The target is an antitoxin Xre/MbcA/ParS-like toxin-binding domain-containing protein from Mesorhizobium.

Target sequence: MNSPTRGALALDNLELRDRFVSEVPQLTSAEIGAQAGLKTKNPYATAARWKKAGNIFSVQHRGKEYFPAFQFREGRPHPTIKKALGALPPRLSAWQRAFWFMSTNGWLADKAPADMLDDPQSIIAAAEREGEEVVG

Starting nanobody, numbered sequentially along the chain: QVQLQESGGGLVQAGGSLRLSCAASGNISLINHMGWYRQAPGKEREFVAAIYLSGTTYYADSVKGRFTISRDNAKNTVYLQMNSLKPEDTAVYYCASIFRFYWGQGTQVTVSS

Folding the sequences together gives this model.
């Protein structure tokens, strides 16, 4: 009866979003540009380009855009982020993706995907499991 | 459930150093990513530093280069080494399991000029 993705959907509420933004390290678009160290005139261009390319994702909360910091290694997107985003069901909202990365996952031996970025095969398999809702 | 206990706070002169410790006990599998937060009187609690199970660390801009977060997984303990302390670092410091809702009770750090 319960689908593998129900936990992520059930977690998507305003109080949980407030807690996510306050507890999980976040970057703004300007901070991403500064950490990247690329020579651009627009401090927001790097984040916008990476987001459009599917290399990172953001969440919107109370009128402001936040980028969870776990996505970055040495000022650059971790390559596993793009792979995980591509493997997750496209129906998931940005907030459901954010919660998925930070929540313990039974397919990952009760670790959170954010802690497993150096194991892309396990991340991809776990992300694909989110799409395995059986008609029924 | 997890219990988190901070220690190492105190009074120090500006320019000095302190090392905070956060000892975790209970169901250790629930404490993969850990953070330090602080709250000064009349201000909102703010992020200080985080360390993930992978060893990756993050810092608030106000503490970069002065504070270092580390962990000893054998002791289930997270540390915050605070160097070059300033009066604006005065706060109650809390350790927490990030997004897992376990918080310590806090340790006071007071930096005098």
């Amino acid at each position: 009866m319960n689908s593998p993705t129900r936990g992520a959907l059930a977690l998507d509420n305003l109080e949980l979003r407030d807690r996510f933004v306050s507890e999980v390290p976040q970057l703004t678009s300007a901070e991403i540009g500064a950490q990247a160290g690329l020579k651009t005139k627009n401090p927001y261009a790097t984040a916008a380009r990476w987001k459009k390319a599917g290399n990172i994702f953001s969440v919107q909360h109370r009128g402001k855009e936040y980028f969870p910091a776990f996505q970055f290694r040495e000022g650059r997107p971790h390559p596993t982020i793009k792979k995980a985003l591509g493997a997750l069901p496209p129906r998931l909202s940005a907030w459901q993706r954010a919660f998925w990365f930070m929540s313990t996952n039974g397919w990952l031996a009760d670790k959170a995907p954010a802690d497993m970025l150096d194991d892309p095969q396990s991340i991809i398999a776990a992300a694909e499991r989110e799409g395995e809702e059986v008609v029924g | 459930q997890v219990q988190l206990q901070e220690s190492g706070g105190g009074l120090v002169q500006a320019g000095g150093s302190l090392r905070l410790s956060c000892a975790a006990s209970g169901n250790i599998s629930l404490i993969n990513h850990m953070g330090w937060y602080r709250q000064a009187p009349g201000k909102e609690r703010e992020f200080v530093a985080a360390i993930y199970l992978s060893g990756t660390t993050y810092y608030a801009d106000s503490v970069k280069g002065r504070f270092t977060i580390s962990r000893d997984n054998a002791k289930n303990t997270v540390y915050l080494q605070m160097n070059s302390l300033k009066p604006e670092d005065t706060a109650v410091y809390y350790c927490a399991s990030i997004f897992r809702f376990y918080w310590g009770q806090g340790t006071q750090v007071t930096v005098s000029s």

All structures and outcomes here are computed, and none has been confirmed by experiment.

Does Thr56→Gln, in CDR2, make the binder less effective at binding the target?

Prediction: No, more effective. Threonine hydrogen-bonds to the target's Arg73. Glutamine keeps that bond and also packs against the arginine, probably thanks to its longer reach. Elsewhere, the binder's Asn32 gains a hydrogen bond to the target's Ala112 backbone, while its His33 stops packing against the target's Asp115. Gln56 is carried forward.

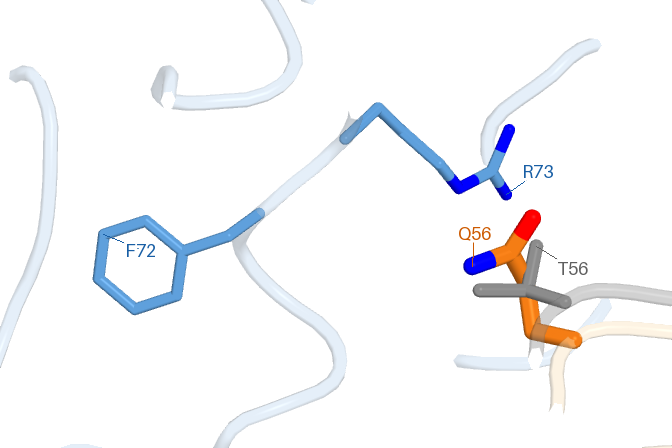
Thr56→Gln beside the target's Phe72 and Arg73, with the old side chain gray, the new one orange and target residues blue. The close-ups each come from a single predicted structure, whose polar contacts are dashed; the text follows the consensus of the predictions, so the two can differ.

With Leu53→Arg in CDR2, does the candidate retain, exceed or fall short of the binding of the best design so far?

Prediction: It falls short. Like leucine, arginine packs against the target's Lys111 and Asp115 and bonds to Asp115 through its backbone. However, it also brings a positive charge close to Lys111, and repulsion is a likely cost. Leu53 stays.

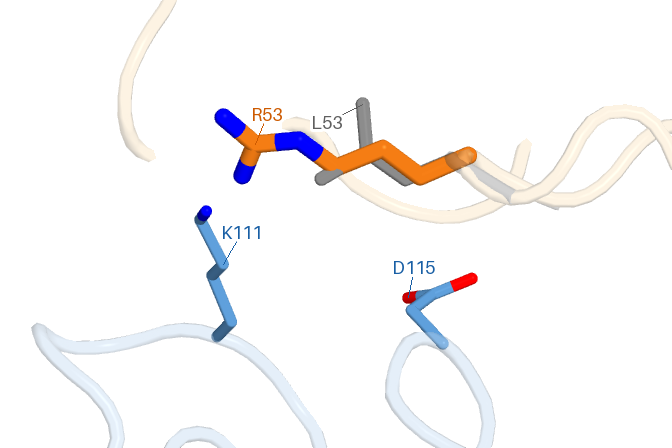
Leu53→Arg with the target's Lys111 and Asp115.

Does Phe99→Tyr, in CDR3, leave binding intact?

Prediction: No, it impairs binding severely. The binder's Phe99 sits against a hydrophobic patch formed by the target's Leu16, Phe20, Phe99 and Met102, with its backbone bonded to the target's Glu23. Tyrosine yields no reliable model of the complex. Its added hydroxyl may make the side chain too long for the site, so phenylalanine is kept.

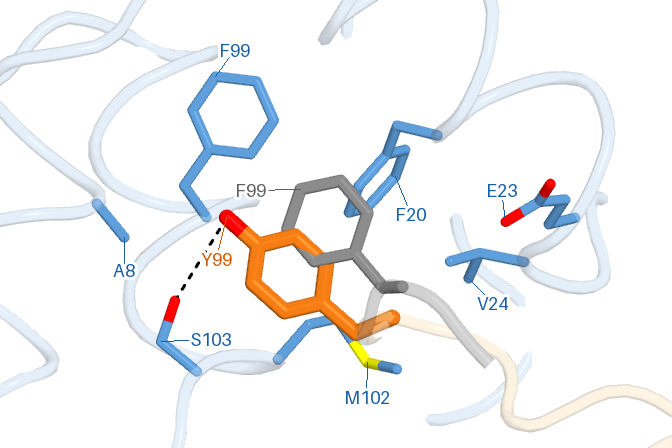
The binder's Phe99→Tyr among target residues including Phe20, Glu23, Phe99 and Met102.

Does Phe99→Ser, at the same binder position, weaken binding?

Prediction: Yes, greatly, and again the binder cannot be placed with confidence. Serine is probably too small to cover the hydrophobic patch that the ring occupies. The mutation is dropped.

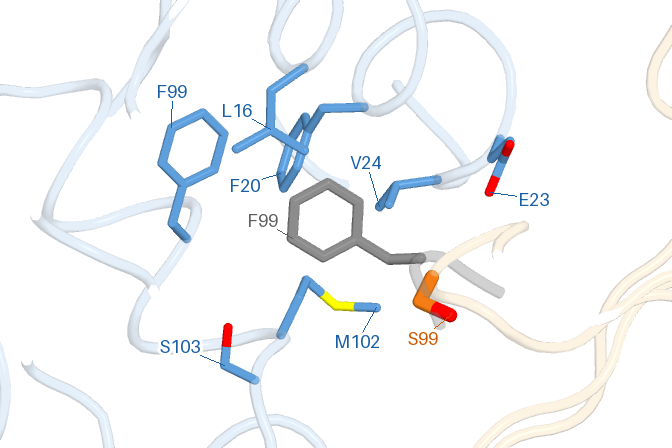
The binder's Phe99→Ser, overlaid on the earlier pose, near the target's Leu16, Phe20, Phe99 and Met102.

How does a candidate with Tyr52→Arg in CDR2 compare with the best design so far?

Prediction: It falls far short. Tyrosine lies against the target's Pro25, Phe70, Met102, Ala114 and Asp115, a largely nonpolar surface. Arginine gives no dependable pose, plausibly because a flexible, charged chain replaces a broad ring poorly there, even with an aspartate nearby. Tyr52 remains.

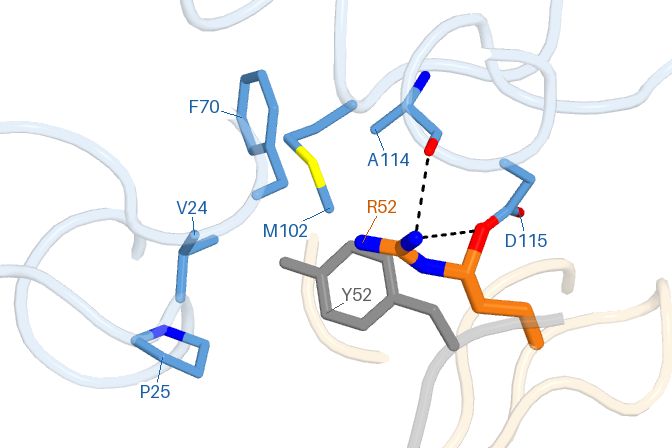
Tyr52→Arg with the target's Pro25, Phe70, Met102, Ala114 and Asp115.

Is binding preserved after Tyr58→Phe in CDR2?

Prediction: Yes, and it improves. In the best design so far, tyrosine packs against the target's Pro25 and Ala69. Phenylalanine keeps both and adds the target's Phe70, which suggests that the ring settles better into this nonpolar spot without its hydroxyl. The gain comes despite small losses elsewhere, including packing between the binder's Ala50 and the target's Pro25. Phe58 joins Gln56.

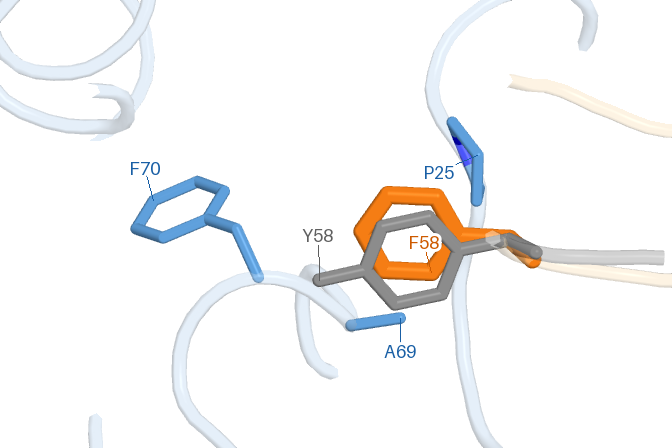
Tyr58→Phe with the target's Pro25, Ala69 and Phe70.

Does Phe99→Met in CDR3 make the binder less effective?

Prediction: No, it is about equally effective. Methionine keeps the backbone bond to the target's Glu23 and the contact with Phe20, while trading the target's Leu16 and Phe99 for Arg19 and Val24. A flexible, nonpolar chain of similar bulk seems able to substitute for the ring. With no clear gain, the binder keeps Phe99.

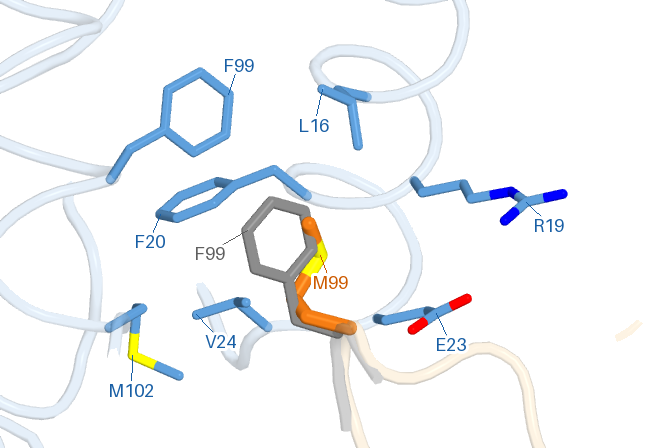
The binder's Phe99→Met among target residues including Leu16, Arg19, Phe20, Val24 and Phe99.

Does a candidate with Phe58→Leu in CDR2 match, beat or trail the best design so far?

Prediction: It trails by a wide margin, and no trustworthy complex emerges. Leucine is hydrophobic too, but its shorter, branched shape probably cannot span the target's Pro25, Ala69 and Phe70 as a flat ring does. Phe58 is retained.

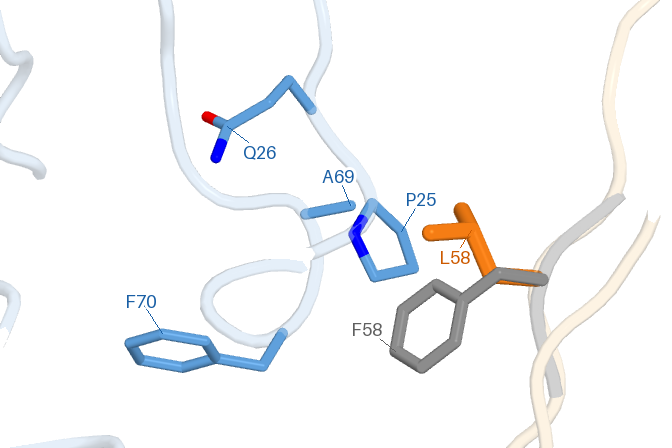
Phe58→Leu, overlaid on the earlier pose, near the target's Pro25, Ala69 and Phe70.

Does Ser54→Glu, in CDR2, leave binding intact?

Prediction: No, binding suffers badly. Serine rests against the target's Asp115 and hydrogen-bonds to it through the binder's backbone. Glutamate leaves the pose uncertain. A larger, negatively charged side chain beside that aspartate could both crowd and repel it, and serine stays.

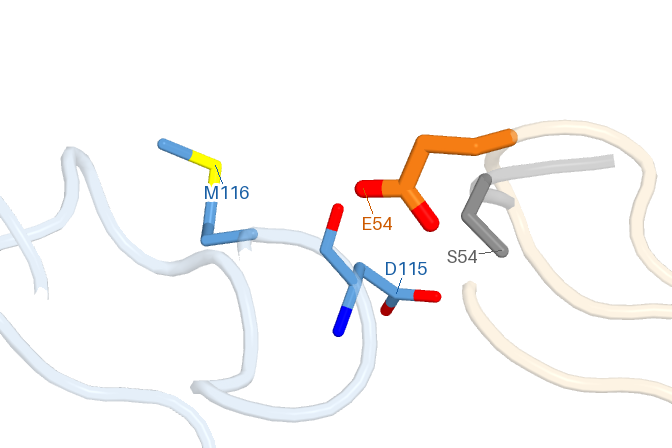
Ser54→Glu, overlaid on the earlier pose, beside the target's Asp115 and Met116.

Does Ser54→Gln weaken binding?

Prediction: Yes. Glutamine packs against the target's Asp115, Met116 and Asp118 and hydrogen-bonds to the backbone of Leu117 and Asp118, while the binder's Asn32 also gains contacts. Yet the backbone bond from position 54 to Asp115 disappears. That bond may matter more than all the additions, and the mutation is set aside.

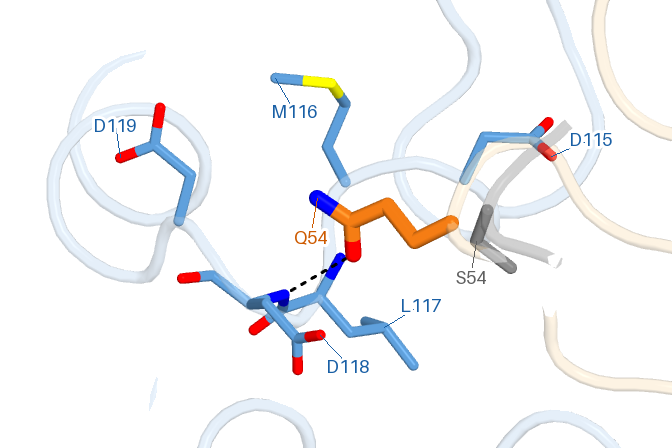
Ser54→Gln along the target's Asp115, Met116, Leu117, Asp118 and Asp119.

Where does Phe101→Tyr, in CDR3, leave the candidate relative to the best design so far?

Prediction: It falls short. Both rings pack against the target's Arg19, and tyrosine adds a hydrogen bond to it. Farther away, the binder's Gln56 stops packing against the target's Arg73, while its Tyr52 picks up Ala114. These contacts do not clearly explain the decline. Phe101 stays.

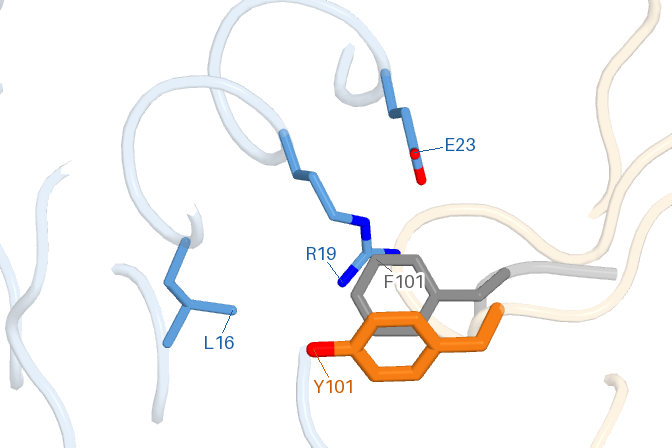
Phe101→Tyr with the target's Leu16, Arg19 and Glu23.

Is binding preserved after Ser54→Gly in CDR2?

Prediction: No, it is sharply reduced. Serine's packing and backbone bond to the target's Asp115 both vanish, and glycine makes no lasting contact. The binder's Phe58 also loses the target's Phe70. Glycine's flexibility may loosen CDR2, which would point to serine helping to hold the loop in position. Ser54 is kept.

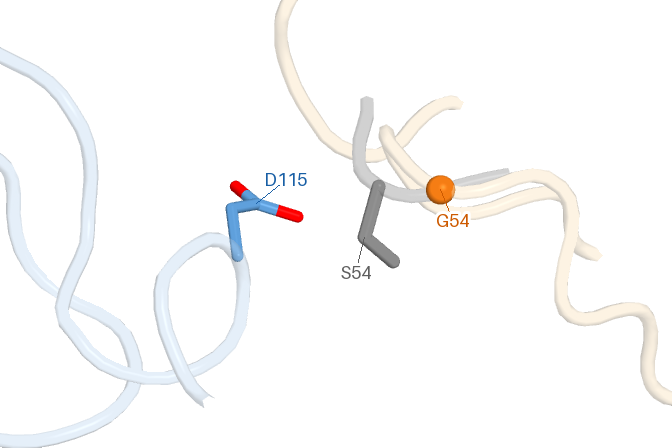
Ser54→Gly beside the target's Asp115.

Does Phe58→Val in CDR2 make the binder less effective?

Prediction: Yes, far less, with no convincing placement on the target. Valine is shorter still than leucine and presumably cannot replace the ring's packing across the target's Pro25, Ala69 and Phe70. Hydrophobicity alone appears insufficient here, and Phe58 remains.

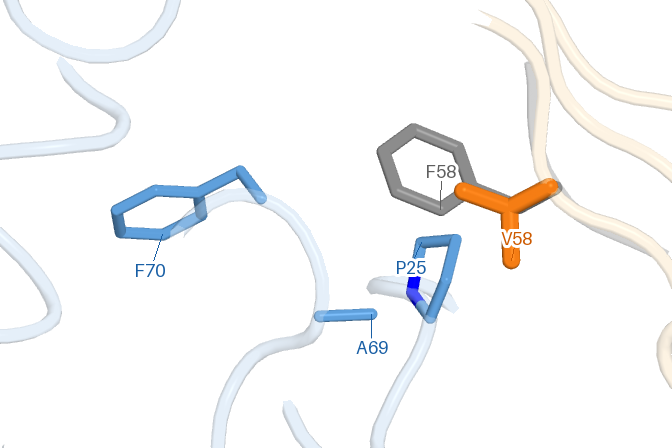
Phe58→Val, overlaid on the earlier pose, near the target's Pro25, Ala69 and Phe70.

With Arg100→Thr in CDR3, does the candidate retain, exceed or fall short of the binding of the best design so far?

Prediction: It exceeds it. Arginine only grazes the target's Glu23 and Thr104, and threonine just brushes Glu23. Next door, the binder's Phe99 gains packing against the target's Val24. The benefit may therefore be indirect, with a compact residue letting the loop sit more snugly. Thr100 is carried forward with Gln56 and Phe58.

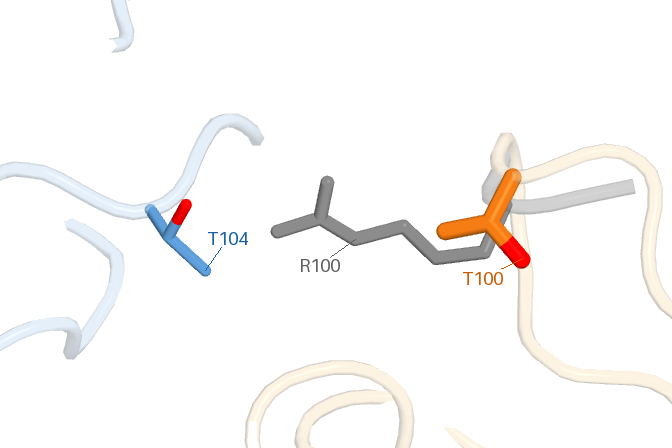
Arg100→Thr near the target's Thr104.

Does Phe99→His, in CDR3, leave binding intact?

Prediction: Yes, essentially unchanged. Histidine preserves packing against the target's Arg19, Phe20 and Phe99, along with the backbone bond to Glu23. It gives up packing against Leu16 and Val24 but hydrogen-bonds to the Leu16 backbone. Since histidine and methionine are tolerated while tyrosine and serine are not, size and fit seem to count for more here than polarity alone. The binder keeps Phe99.

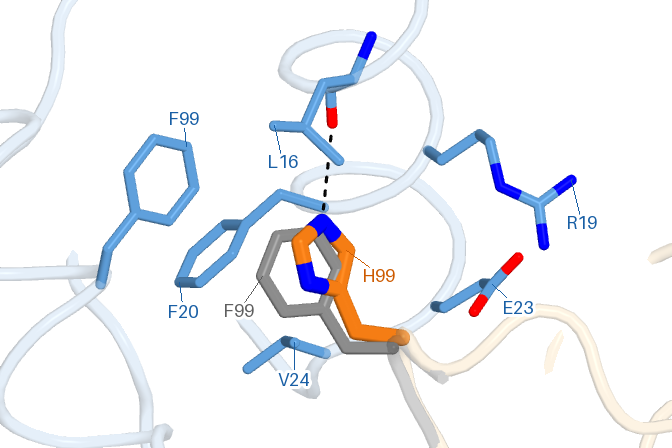
The binder's Phe99→His with the target's Leu16, Arg19, Phe20, Glu23, Val24 and Phe99.

The best design overall combines Thr56→Gln, Tyr58→Phe and Arg100→Thr. It is predicted to bind far better than the starting nanobody, through a confidently modelled interface.

Final sequence: QVQLQESGGGLVQAGGSLRLSCAASGNISLINHMGWYRQAPGKEREFVAAIYLSGQTFYADSVKGRFTISRDNAKNTVYLQMNSLKPEDTAVYYCASIFTFYWGQGTQVTVSS

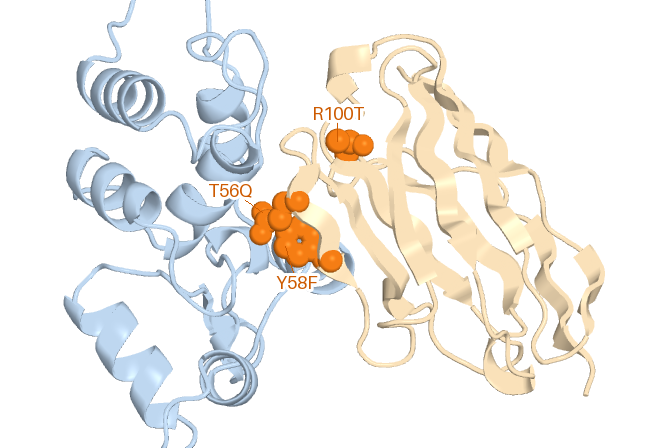
The whole final complex, with the target pale blue, the binder pale orange and the side chains that differ from the start as orange spheres.

For this target, the predictions favor good coverage of two hydrophobic areas. Around the target's Pro25, Ala69, Phe70 and Met102, they favor aromatic rings from CDR2: tyrosine at binder position 52 and phenylalanine at 58. Against the target's Leu16, Phe20 and Phe99, binder position 99 needs a well-fitting side chain such as phenylalanine, methionine or histidine, with its backbone bonded to the target's Glu23.

Around these areas, the predictions favor the binder's uncharged Leu53 and small Ser54, both bonded through their backbones to the target's Asp115. They also favor Gln56 reaching the target's Arg73, Phe101 against the target's Arg19, and a compact threonine at binder position 100. The binder's His33 bonds to the target's Asp115, and its framework residues Tyr37, Phe47 and Trp103 rest against the target's Glu23 or Pro25, though none of these four is varied here.

The predictions argue against placing like charges beside the target's Lys111 or Asp115. On the binder, they also disfavor arginine at 52, leucine or valine at 58, glycine or long side chains at 54, serine at 99 and tyrosine at 99 or 101. An extra hydrogen bond does not by itself guarantee better predicted binding.